The binder, an antibody Fv, covered a patch of strands and adjoining loops on 1,4-dihydroxy-6-naphthoate synthase from Paenibacillus. This surface combined a lysine- and arginine-rich loop, exposed aromatic rings and a cluster of acidic side chains.

Target sequence: MLLDEIDLFCKMFIDTDAGYEEVAQYVSESIDGKRGRWVISSPCCAIYLRGNDEFDESKRLEHPCGFLFSRYYLDIEPNEGIDSYFYIACISKLLVDLRDSGCRAVAACDFEQMLT

Starting design: VH: EVKLHQSGAELVNPGASVKISCKAPGYTSTVLLLEWVKQRPGHGLEWIGEIDVYEGEINYNEKFKDKATFTADTSSNTAYMQLSSLTSDDSAVYYCAKAPQYYWGQGTTVTVSS VL: DIELTQSPSSMYASLGERVTITCKASQDIEGILNWFQQKPGKSPKTLIYHTDFLKDGVPSRFSGSGSGQDYSLIISSLEFEDMGIYYCLQDYANPATFGGGTKLELK

A model of the two together, with the target as the first chain:
């Protein structure tokens, strides 16, 4: 796979009954992040945690596309000059850590098959 | 790398309005959070506020809430700041910058004539 | 509003000297502090973001440190091109606020 041609931006859907502040804490702990107003910053990436306007209680557990109706999503952008494999490893760790905390997490990006 | 291009210098009359643009040509991401900053001659930097170009969310510094109005055109990756009811205190260089790494535009000089 | 107090407000230093500029926040900003350099007539240039992340293309003689309320920008060995005004910025809370600046001049 040619990493030079892959868009490294990632959207990660997170479905959980936990509140916004609790999810922000899970994310920041996973990536060793610093929380600002709109962004969680880390050595590998900047992450924006957003409530999903498309949230739908009745659809969020449907397969295969129910994840689109999750309560939250992350918009994730790589830091300037970051090594692509290090960045992808950070996203993989985040995905695992969110799932271990009880969230249903799904990454939507060009490198999905490289994630755990 | 993000490259920001701002509109050109403006010479305007007191009481008028001016609209400044900040464009990110070729930007291809789902997040474009642009900050607006004011610098009067011989003064430091002041944060005016910010806009997420794609999601449309806006935060103003309360000090500028009645002075500045932000809009955006998502199709052209462009943010706009309109300054209203201009006075000599509004004469400054205005910058845009892309958060959180802060890629800065070249600045737009606004001069309010007396 | 979170006040940032930069020290010193101005200074003279010699080539090769280690320079330290500080920024003290009126409250804990959890490392969300940035450093910029501005030369006369130019846009600010980002040096460090979020305490200690060196922006790509910035010389390694620049570094940042700090936590809580207390932050520093360090130039390990001053070069001729390092003259200018240095600003800190917190974007931890609304409104984001800048320090008052530190003017760095060569002896």
């Amino acid at each position: 796979m040619l990493l030079d041609e892959i868009d490294l931006f990632c959207k990660m859907f997170i479905d959980t009954d936990a509140g916004y502040e609790e999810v922000a804490q899970y994310v920041s702990e996973s990536i060793d992040g610093k929380r600002g107003r709109w962004v969680i910053s880390s050595p590998c990436c900047a992450i924006y945690l957003r409530g999903n306007d498309e949230f739908d209680e009745s659809k969020r557990l449907e397969h295969p596309c129910g994840f689109l109706f999750s309560r939250y999503y992350l918009d994730i952008e790589p830091n300037e000059g970051i090594d692509s494999y290090f960045y992808i490893a950070c996203i993989s760790k985040l995905l695992v850590d969110l799932r271990d905390s009880g969230c249903r997490a799904v990454a939507a990006c060009d490198f999905e098959q490289m994630l755990t | 790398e993000v490259k920001l291009h701002q509109s050109g210098a403006e010479l305007v009359n007191p009481g008028a309005s001016v609209k400044i643009s900040c464009k990110a040509p070729g930007y291809t991401s789902t997040v474009l959070l642009l900050e607006w900053v004011k610098q009067r001659p011989g003064h430091g930097l002041e944060w005016i506020g910010e806009i997420d170009v794609y999601e449309g969310e806006i935060n103003y510094n309360e000090k500028f809430k009645d002075k500045a109005t932000f809009t955006a055109d998502t199709s052209s990756n462009t943010a706009y700041m309109q300054l209203s009811s201009l006075t000599s205190d509004d004469s400054a260089v205005y910058y845009c910058a892309k958060a959180p790494q802060y890629y800065w535009g070249q600045g737009t000089t606004v001069t309010v004539s007396s | 509003d979170i006040e940032l107090t930069q020290s010193p407000s101005s200074m003279y230093a010699s080539l090769g000297e280690r320079v330290t500029i500080t920024c003290k926040a009126s409250q804990d900003i959890e490392g969300i502090l940035n450093w910029f350099q501005q030369k006369p007539g130019k846009s600010p240039k980002t040096l460090i973001y979020h305490t200690d992340f060196l922006k790509d293309g910035v010389p390694s003689r620049f570094s940042g440190s700090g936590s809580g309320q207390d932050y520093s920008l360090i130039i390990s060995s001053l070069e001729f091109e390092d003259m200018g005004i240095y600003y800190c910025l917190q974007d931890y809370a609304n409104p984001a606020t800048f320090g008052g600046g530190t003017k760095l001049e060569l002896k």

All structures and outcomes described here are unverified predictions, computed rather than measured. Binder residues carry H: or L: for the heavy or light chain, target residues have no prefix, and numbering is sequential along each chain.

At the outset, the light chain lay along the target's K34 to R37 loop and the stretch from S41 to P43. The heavy chain gathered around W38 and Y48 and formed salt bridges with R37, R50 and E77. The starting design served as the first lead.

## Step 1: H:59 and L:53

With H:N59->A and L:F53->T, the variant was predicted to bind worse than the starting design. H:N59 in CDR-H2 had rested against W38, and the L:F53 ring in CDR-L2 against S42 and P43. Both replacements were smaller and may have left those surfaces uncovered, but the variant could not be placed reliably on the target. Neither substitution was kept.

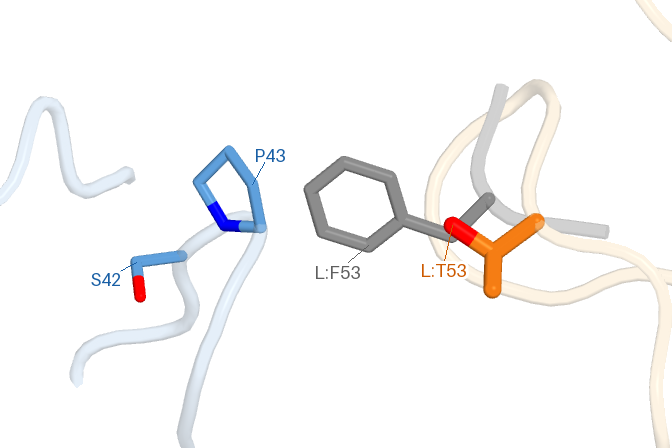
L:F53->T beside target S42 and P43, with the old side chain gray, the new one orange and target residues blue. Dashes in these pictures mark polar contacts in a single prediction; the discussion ignores those that don't recur across predictions.

## Step 2: H:100 and L:53

Given H:P100->V and L:F53->Y, predicted binding rose. The tyrosine preserved the ring's contacts with S42 and P43 and added packing and a hydrogen bond to K34, plausibly helped by its hydroxyl. In CDR-H3, valine kept proline's contact with V39 but gave up A46. Elsewhere, H:Y27 gained a hydrogen bond to E77. Both substitutions entered the current lead, their separate contributions unknown.

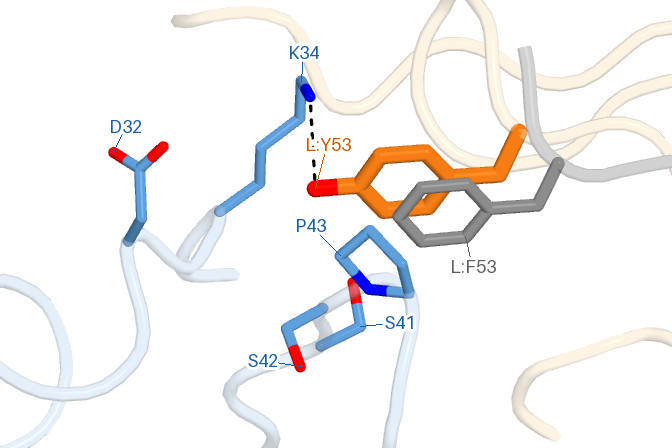
L:F53->Y with target D32, K34, S41, S42 and P43.

## Step 3: H:50 and H:103

The variant carrying H:E50->R and H:Y103->R performed on par with the current lead in the predictions. In CDR-H2, H:R50 still lay against W38 but lacked the glutamate's salt bridge to R37. In CDR-H3, H:R103 replaced tyrosine's hydrogen bond and packing at E80 with a salt bridge, and L:K55 formed another to the same residue. Gains at E80 may have offset the loss at R37. The lead was unchanged.

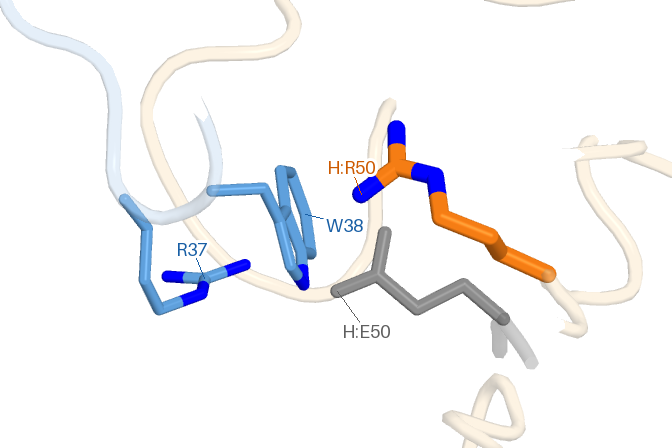
H:E50->R with target R37 and W38.

## Step 4: H:28, H:33 and L:92

For H:T28->K, H:L33->I and L:Y92->W together, the direction of predicted binding was upward. In CDR-H1, leucine had touched W38, whereas its isomer isoleucine reached both W38 and Y48, suggesting a better fit to these aromatic rings. Position H:28 made no lasting contact before or after, and the aromatic side chain at L:92 in CDR-L3 only grazed the basic loop in either form. The step did not isolate the isoleucine's effect, and all three were carried forward.

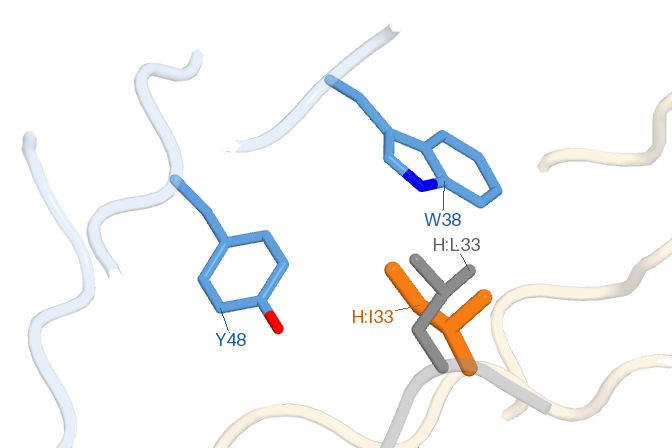
H:L33->I with target W38 and Y48.

## Step 5: H:29, H:103 and L:52

After H:S29->D, H:Y103->G and L:D52->N, predicted affinity was greatly diminished. In the lead, H:S29 touched F9 and hydrogen-bonded to E77, H:Y103 engaged E80, and L:D52 formed a salt bridge with K34. No dependable arrangement emerged for the variant. Still, each change had a plausible cost: an acid introduced near E77, a side chain removed at E80, and a charge neutralized at K34. None was retained.

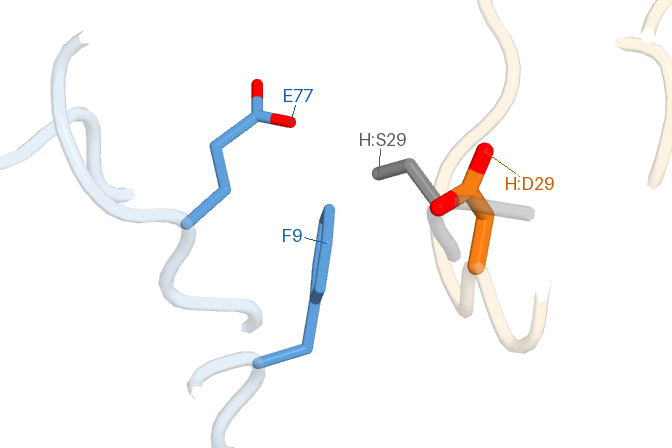
H:S29->D with target F9 and E77.

## Step 6: L:32, L:92 and L:94

With L:I32->N, L:W92->Y and L:N94->D, binding was expected to be weaker than the current lead's. L:I32 in CDR-L1 had lain along K34, R35 and G36. Asparagine exchanged that broad nonpolar contact for a hydrogen bond to the R35 backbone, perhaps a poor trade, and L:Y53 lost its hydrogen bond to K34. Positions L:92 and L:94 remained at the fringe of the loop. The lead stood.

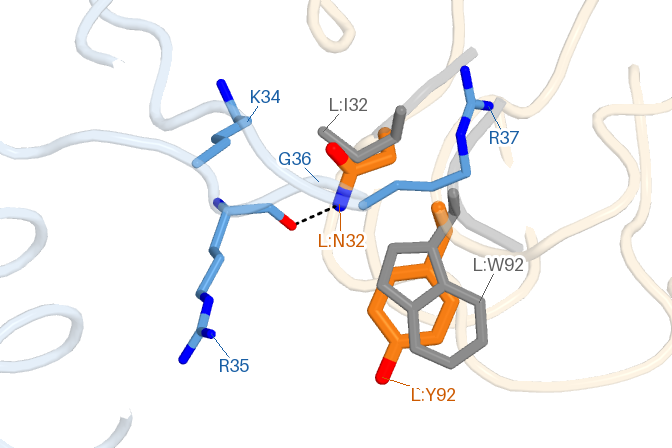
L:I32->N and L:W92->Y with target K34, R35, G36 and R37.

## Step 7: H:27 and H:57

The H:Y27->F and H:E57->D variant was modelled as binding about as well as the current lead. H:Y27 had only a marginal contact with E77 in this comparison, and phenylalanine had no steady one. Shortening H:E57 withdrew it from W38, while L:A93 gained a backbone hydrogen bond to R37. The lost contacts were apparently minor or compensated, and the lead was left as it was.

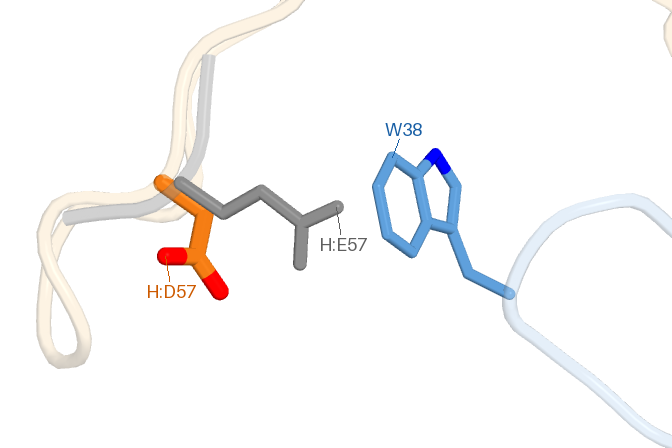
H:E57->D with target W38.

## Step 8: L:32 and L:92

Predicted binding dropped sharply with L:I32->S and L:W92->Y. The small, polar serine only brushed R35 and G36, where isoleucine had covered K34 through G36, and L:Y92 remained peripheral. Hydrogen bonds from L:H50 to S41, L:Y53 to K34 and H:S29 to E77 also disappeared. This suggested that bulk at L:32 helped seat its neighbours, although the reversion at L:92 could have contributed. Both were discarded.

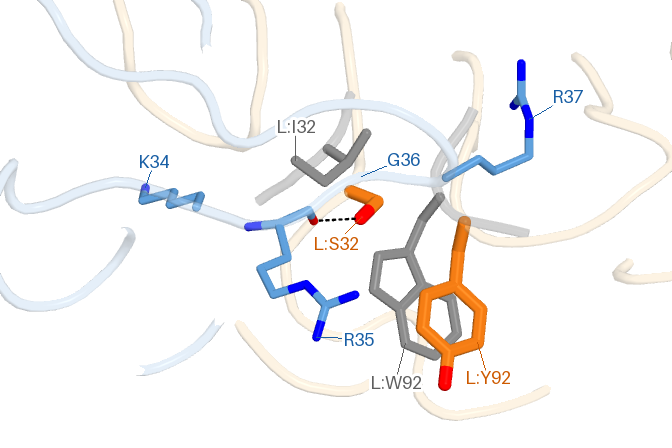
L:I32->S and L:W92->Y with target K34, R35, G36 and R37.

## Step 9: H:30 and L:53

The variant with H:T30->V and L:Y53->L was predicted to perform far worse than the current lead. In CDR-H1, valine made a contact with F9, where threonine had merely skimmed D75. At L:53, leucine held only P43, giving up tyrosine's packing on S41 and S42 and its hydrogen bond to K34. Nonpolar character alone seemed no substitute for the ring's breadth and reach. The lead did not change.

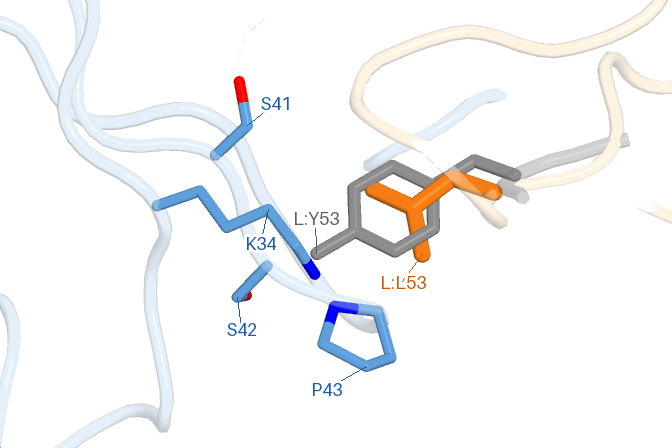
L:Y53->L with target K34, S41, S42 and P43.

## Step 10: L:32 and L:96

For L:I32->H with L:A96->L, the predicted direction was steeply downward. Histidine put a flat, polar ring where isoleucine had fitted along K34 to G36, and leucine enlarged a CDR-L3 side chain that had just reached R37. Either might have crowded the loop, but without a trustworthy model of the complex the cause remained open. Neither was adopted.

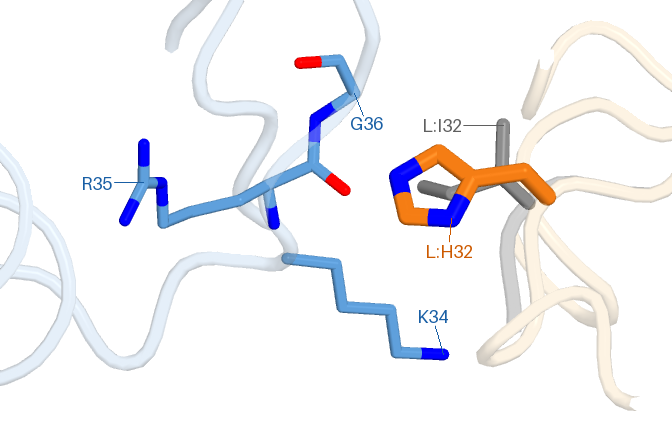
L:I32->H with target K34, R35 and G36.

## Step 11: H:101, L:32 and L:53

With H:Q101->E, L:I32->A and L:Y53->N, computed affinity fell far below the current lead's. H:Q101 in CDR-H3 had lightly touched N79 and E80, so glutamate risked repulsion from the latter. The other substitutions shrank two side chains that had together spanned K34 to G36 and S41 to P43. These explanations were tentative, since the variant's position on the target was unresolved. All three were set aside.

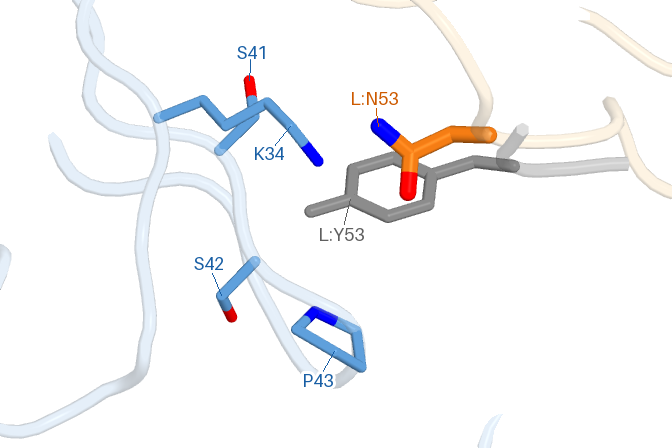
L:Y53->N with target K34, S41, S42 and P43.

## Step 12: L:31 and L:56

For L:G31->E and L:D56->N, binding was expected to be stronger than the current lead's. Glycine in CDR-L1 had scarcely reached K34, whereas glutamate lay against it and formed a salt bridge. In CDR-L2, asparagine kept the contact with E80 without aspartate's like charge. Both changes suited the local electrostatics, and either or both could have outweighed the loss of L:Y53's hydrogen bond to K34. The pair joined the lead.

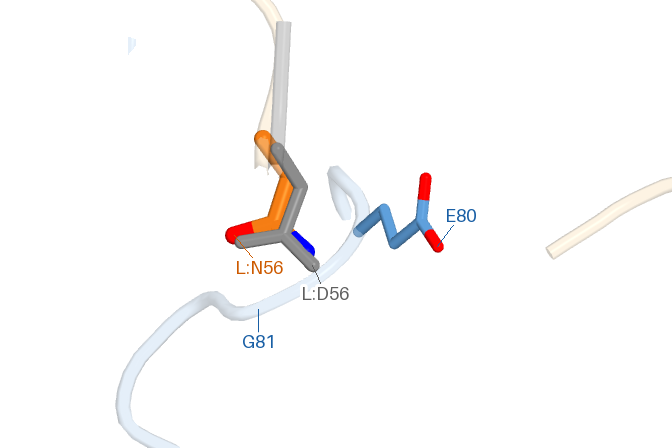
L:D56->N with target E80 and G81.

## Step 13: H:50 and L:94

The H:E50->R and L:N94->D variant was predicted to bind worse than the current lead. H:E50 had supplied a salt bridge to R37 and a hydrogen bond to W38. Arginine kept only the packing on W38 and put a positive charge beside R37. L:D94 in CDR-L3 formed its own salt bridge to R37, which asparagine had hardly touched, but this apparently did not make up the deficit. The lead stayed.

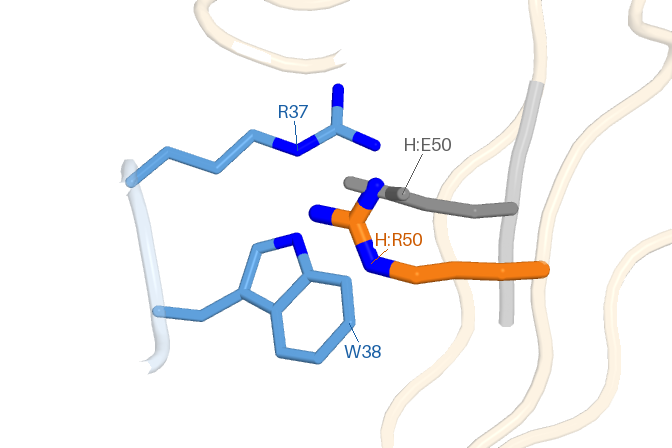
H:E50->R beside target R37 and W38.

## Step 14: H:50 and L:32

Given H:E50->R and L:I32->V, modelled binding dropped. Arginine again faced the like charge of R37. Valine, just one carbon smaller than isoleucine, lost K34 and only grazed R35 and G36, hinting that branching without the extra length was insufficient. H:Y103 also lost its hydrogen bond to E80. The two effects could not be separated, and neither substitution was kept.

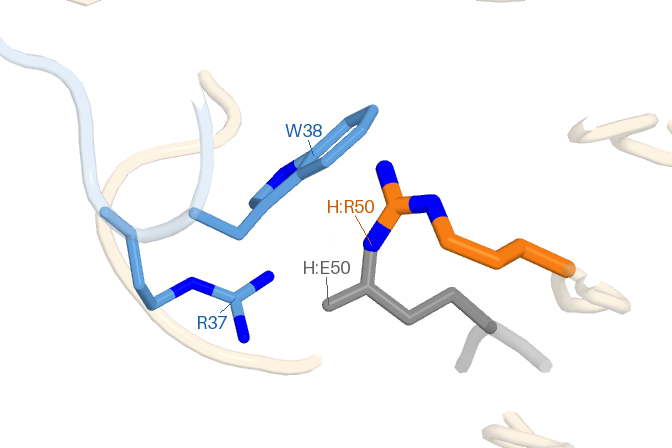
H:E50->R near target R37 and W38.

## Step 15: H:99 and L:94

With H:A99->S and L:N94->D, predicted performance was level with the current lead's. Position H:99 in CDR-H3 had little contact with Y48 as either alanine or serine. L:D94 stayed at the edge of R37 and formed no salt bridge this time, with H:E50 still present. Both sites seemed tolerant of these modest changes, and the lead was retained.

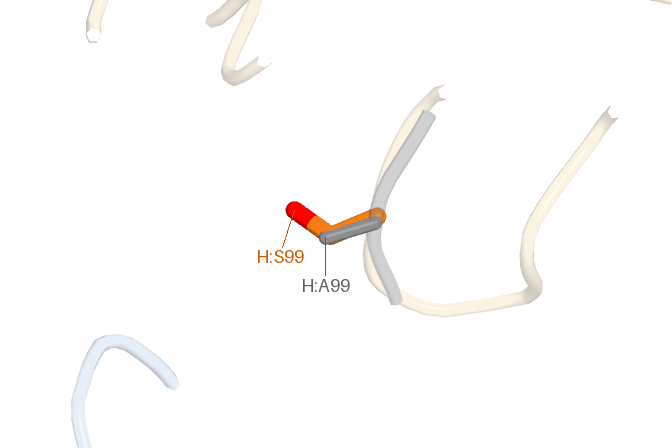
H:A99->S, with no target residue close enough to be drawn.

## Step 16: H:33 and L:32

For H:I33->K with L:I32->T, predicted binding moved strongly downward. Lysine kept the contact with W38 but lost Y48, and placed a charge on an aromatic patch. Threonine, shorter and more polar than isoleucine, made only faint contact with R35 and G36. L:E31 no longer packed against K34, and L:Y53 lost a hydrogen bond to the S41 backbone. Poorer packing by both chains was a likely explanation, and both substitutions were dropped.

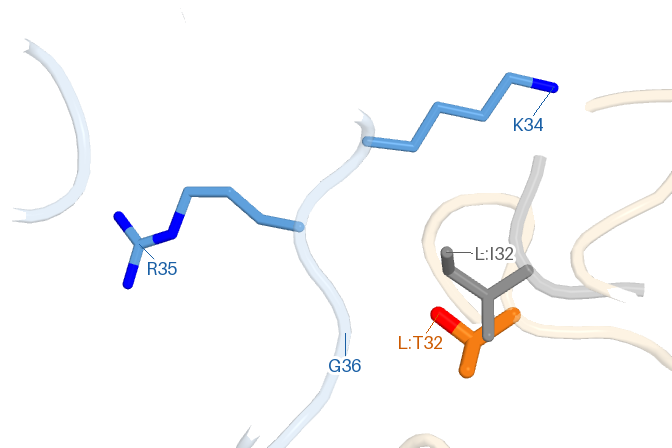
L:I32->T with target K34, R35 and G36.

## Step 17: H:33 and L:53

After H:I33->V and L:Y53->E, predicted affinity was much diminished. Valine preserved the contacts with W38 and Y48. Glutamate, however, retained only a slight touch on P43, where tyrosine had covered K34 and S41 to P43 and hydrogen-bonded to the S41 backbone. The contacts pointed to the missing ring as the likelier cause, and new salt bridges from H:E35 and L:D91 to R37 did not rescue the variant. The lead was kept.

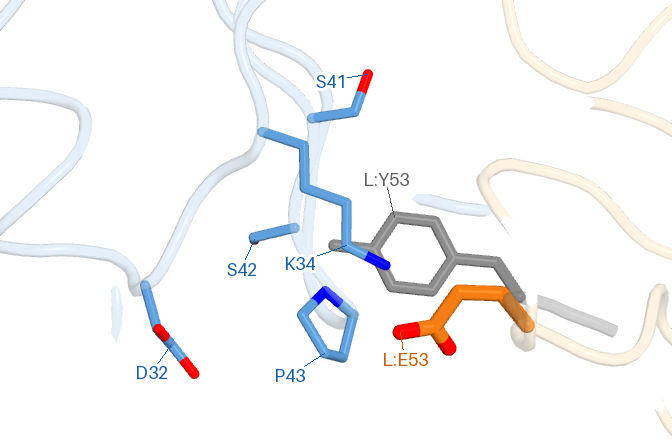
L:Y53->E with target D32, K34, S41, S42 and P43.

## Step 18: H:50, L:32 and L:94

With H:E50->R, L:I32->V and L:N94->D combined, binding was expected to be weaker than the current lead's. L:D94 again formed a salt bridge to R37, but H:R50 set a like charge beside that residue, and L:V32 no longer packed along K34 to G36. As in step 13, a second acid apparently could not compensate for what was lost. None was carried forward.

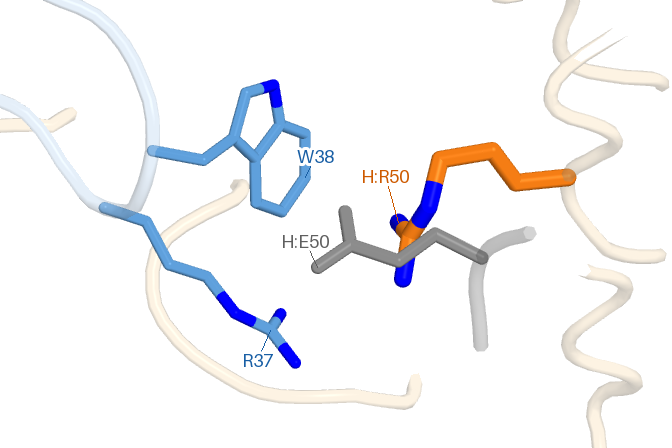
H:E50->R alongside target R37 and W38.

## The resulting design

The best design was the lead from step 12, carrying H:T28->K, H:L33->I, H:P100->V, L:G31->E, L:F53->Y, L:D56->N and L:Y92->W. It was predicted to bind far better than the starting design, with moderate confidence in the modelled interface.

Final design: VH: EVKLHQSGAELVNPGASVKISCKAPGYKSTVLILEWVKQRPGHGLEWIGEIDVYEGEINYNEKFKDKATFTADTSSNTAYMQLSSLTSDDSAVYYCAKAVQYYWGQGTTVTVSS VL: DIELTQSPSSMYASLGERVTITCKASQDIEEILNWFQQKPGKSPKTLIYHTDYLKNGVPSRFSGSGSGQDYSLIISSLEFEDMGIYYCLQDWANPATFGGGTKLELK

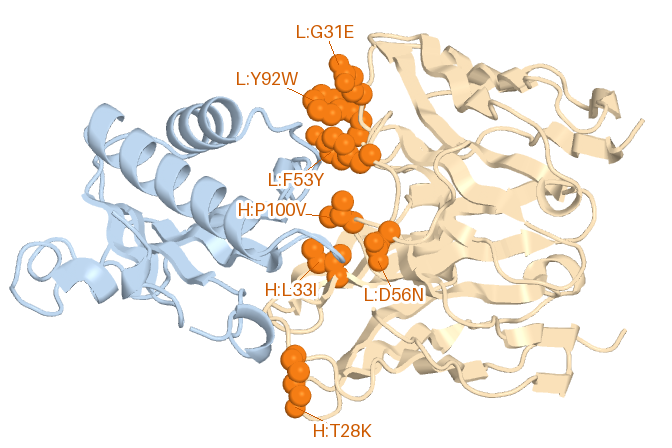
The whole final complex, with the target pale blue, the binder pale orange and side chains that differ from the start as orange spheres.

## What the target wanted from a binder

Because substitutions always came in groups, these preferences were inferences. The predictions favored isoleucine at L:32 along K34 to G36, and tyrosine at L:53 across K34 and S41 to P43. Every variant that replaced L:I32, or put a non-aromatic residue at L:53, fared worse. They also favored branched nonpolar side chains at H:33, against W38 and Y48, and at H:100, against V39.

Around this packing, the predictions favored complementary charge: L:E31 and L:D52 at K34, H:E50 at R37, H:D52 at R50 and H:K98 at E77. The acidic edge suited neutral polar partners, with H:S29 at E77 and H:Y103 and L:N56 at E80. Conservative changes at H:27, H:57, H:99 and L:94 appeared tolerable but brought no predicted gain.

The changes to avoid were shrinking or adding polarity at L:32, removing the ring at L:53, and probably placing lysine at H:33 or acids near E77 and E80. Arginine at H:50, facing R37, broke even only alongside H:Y103->R and was disfavored in every other combination.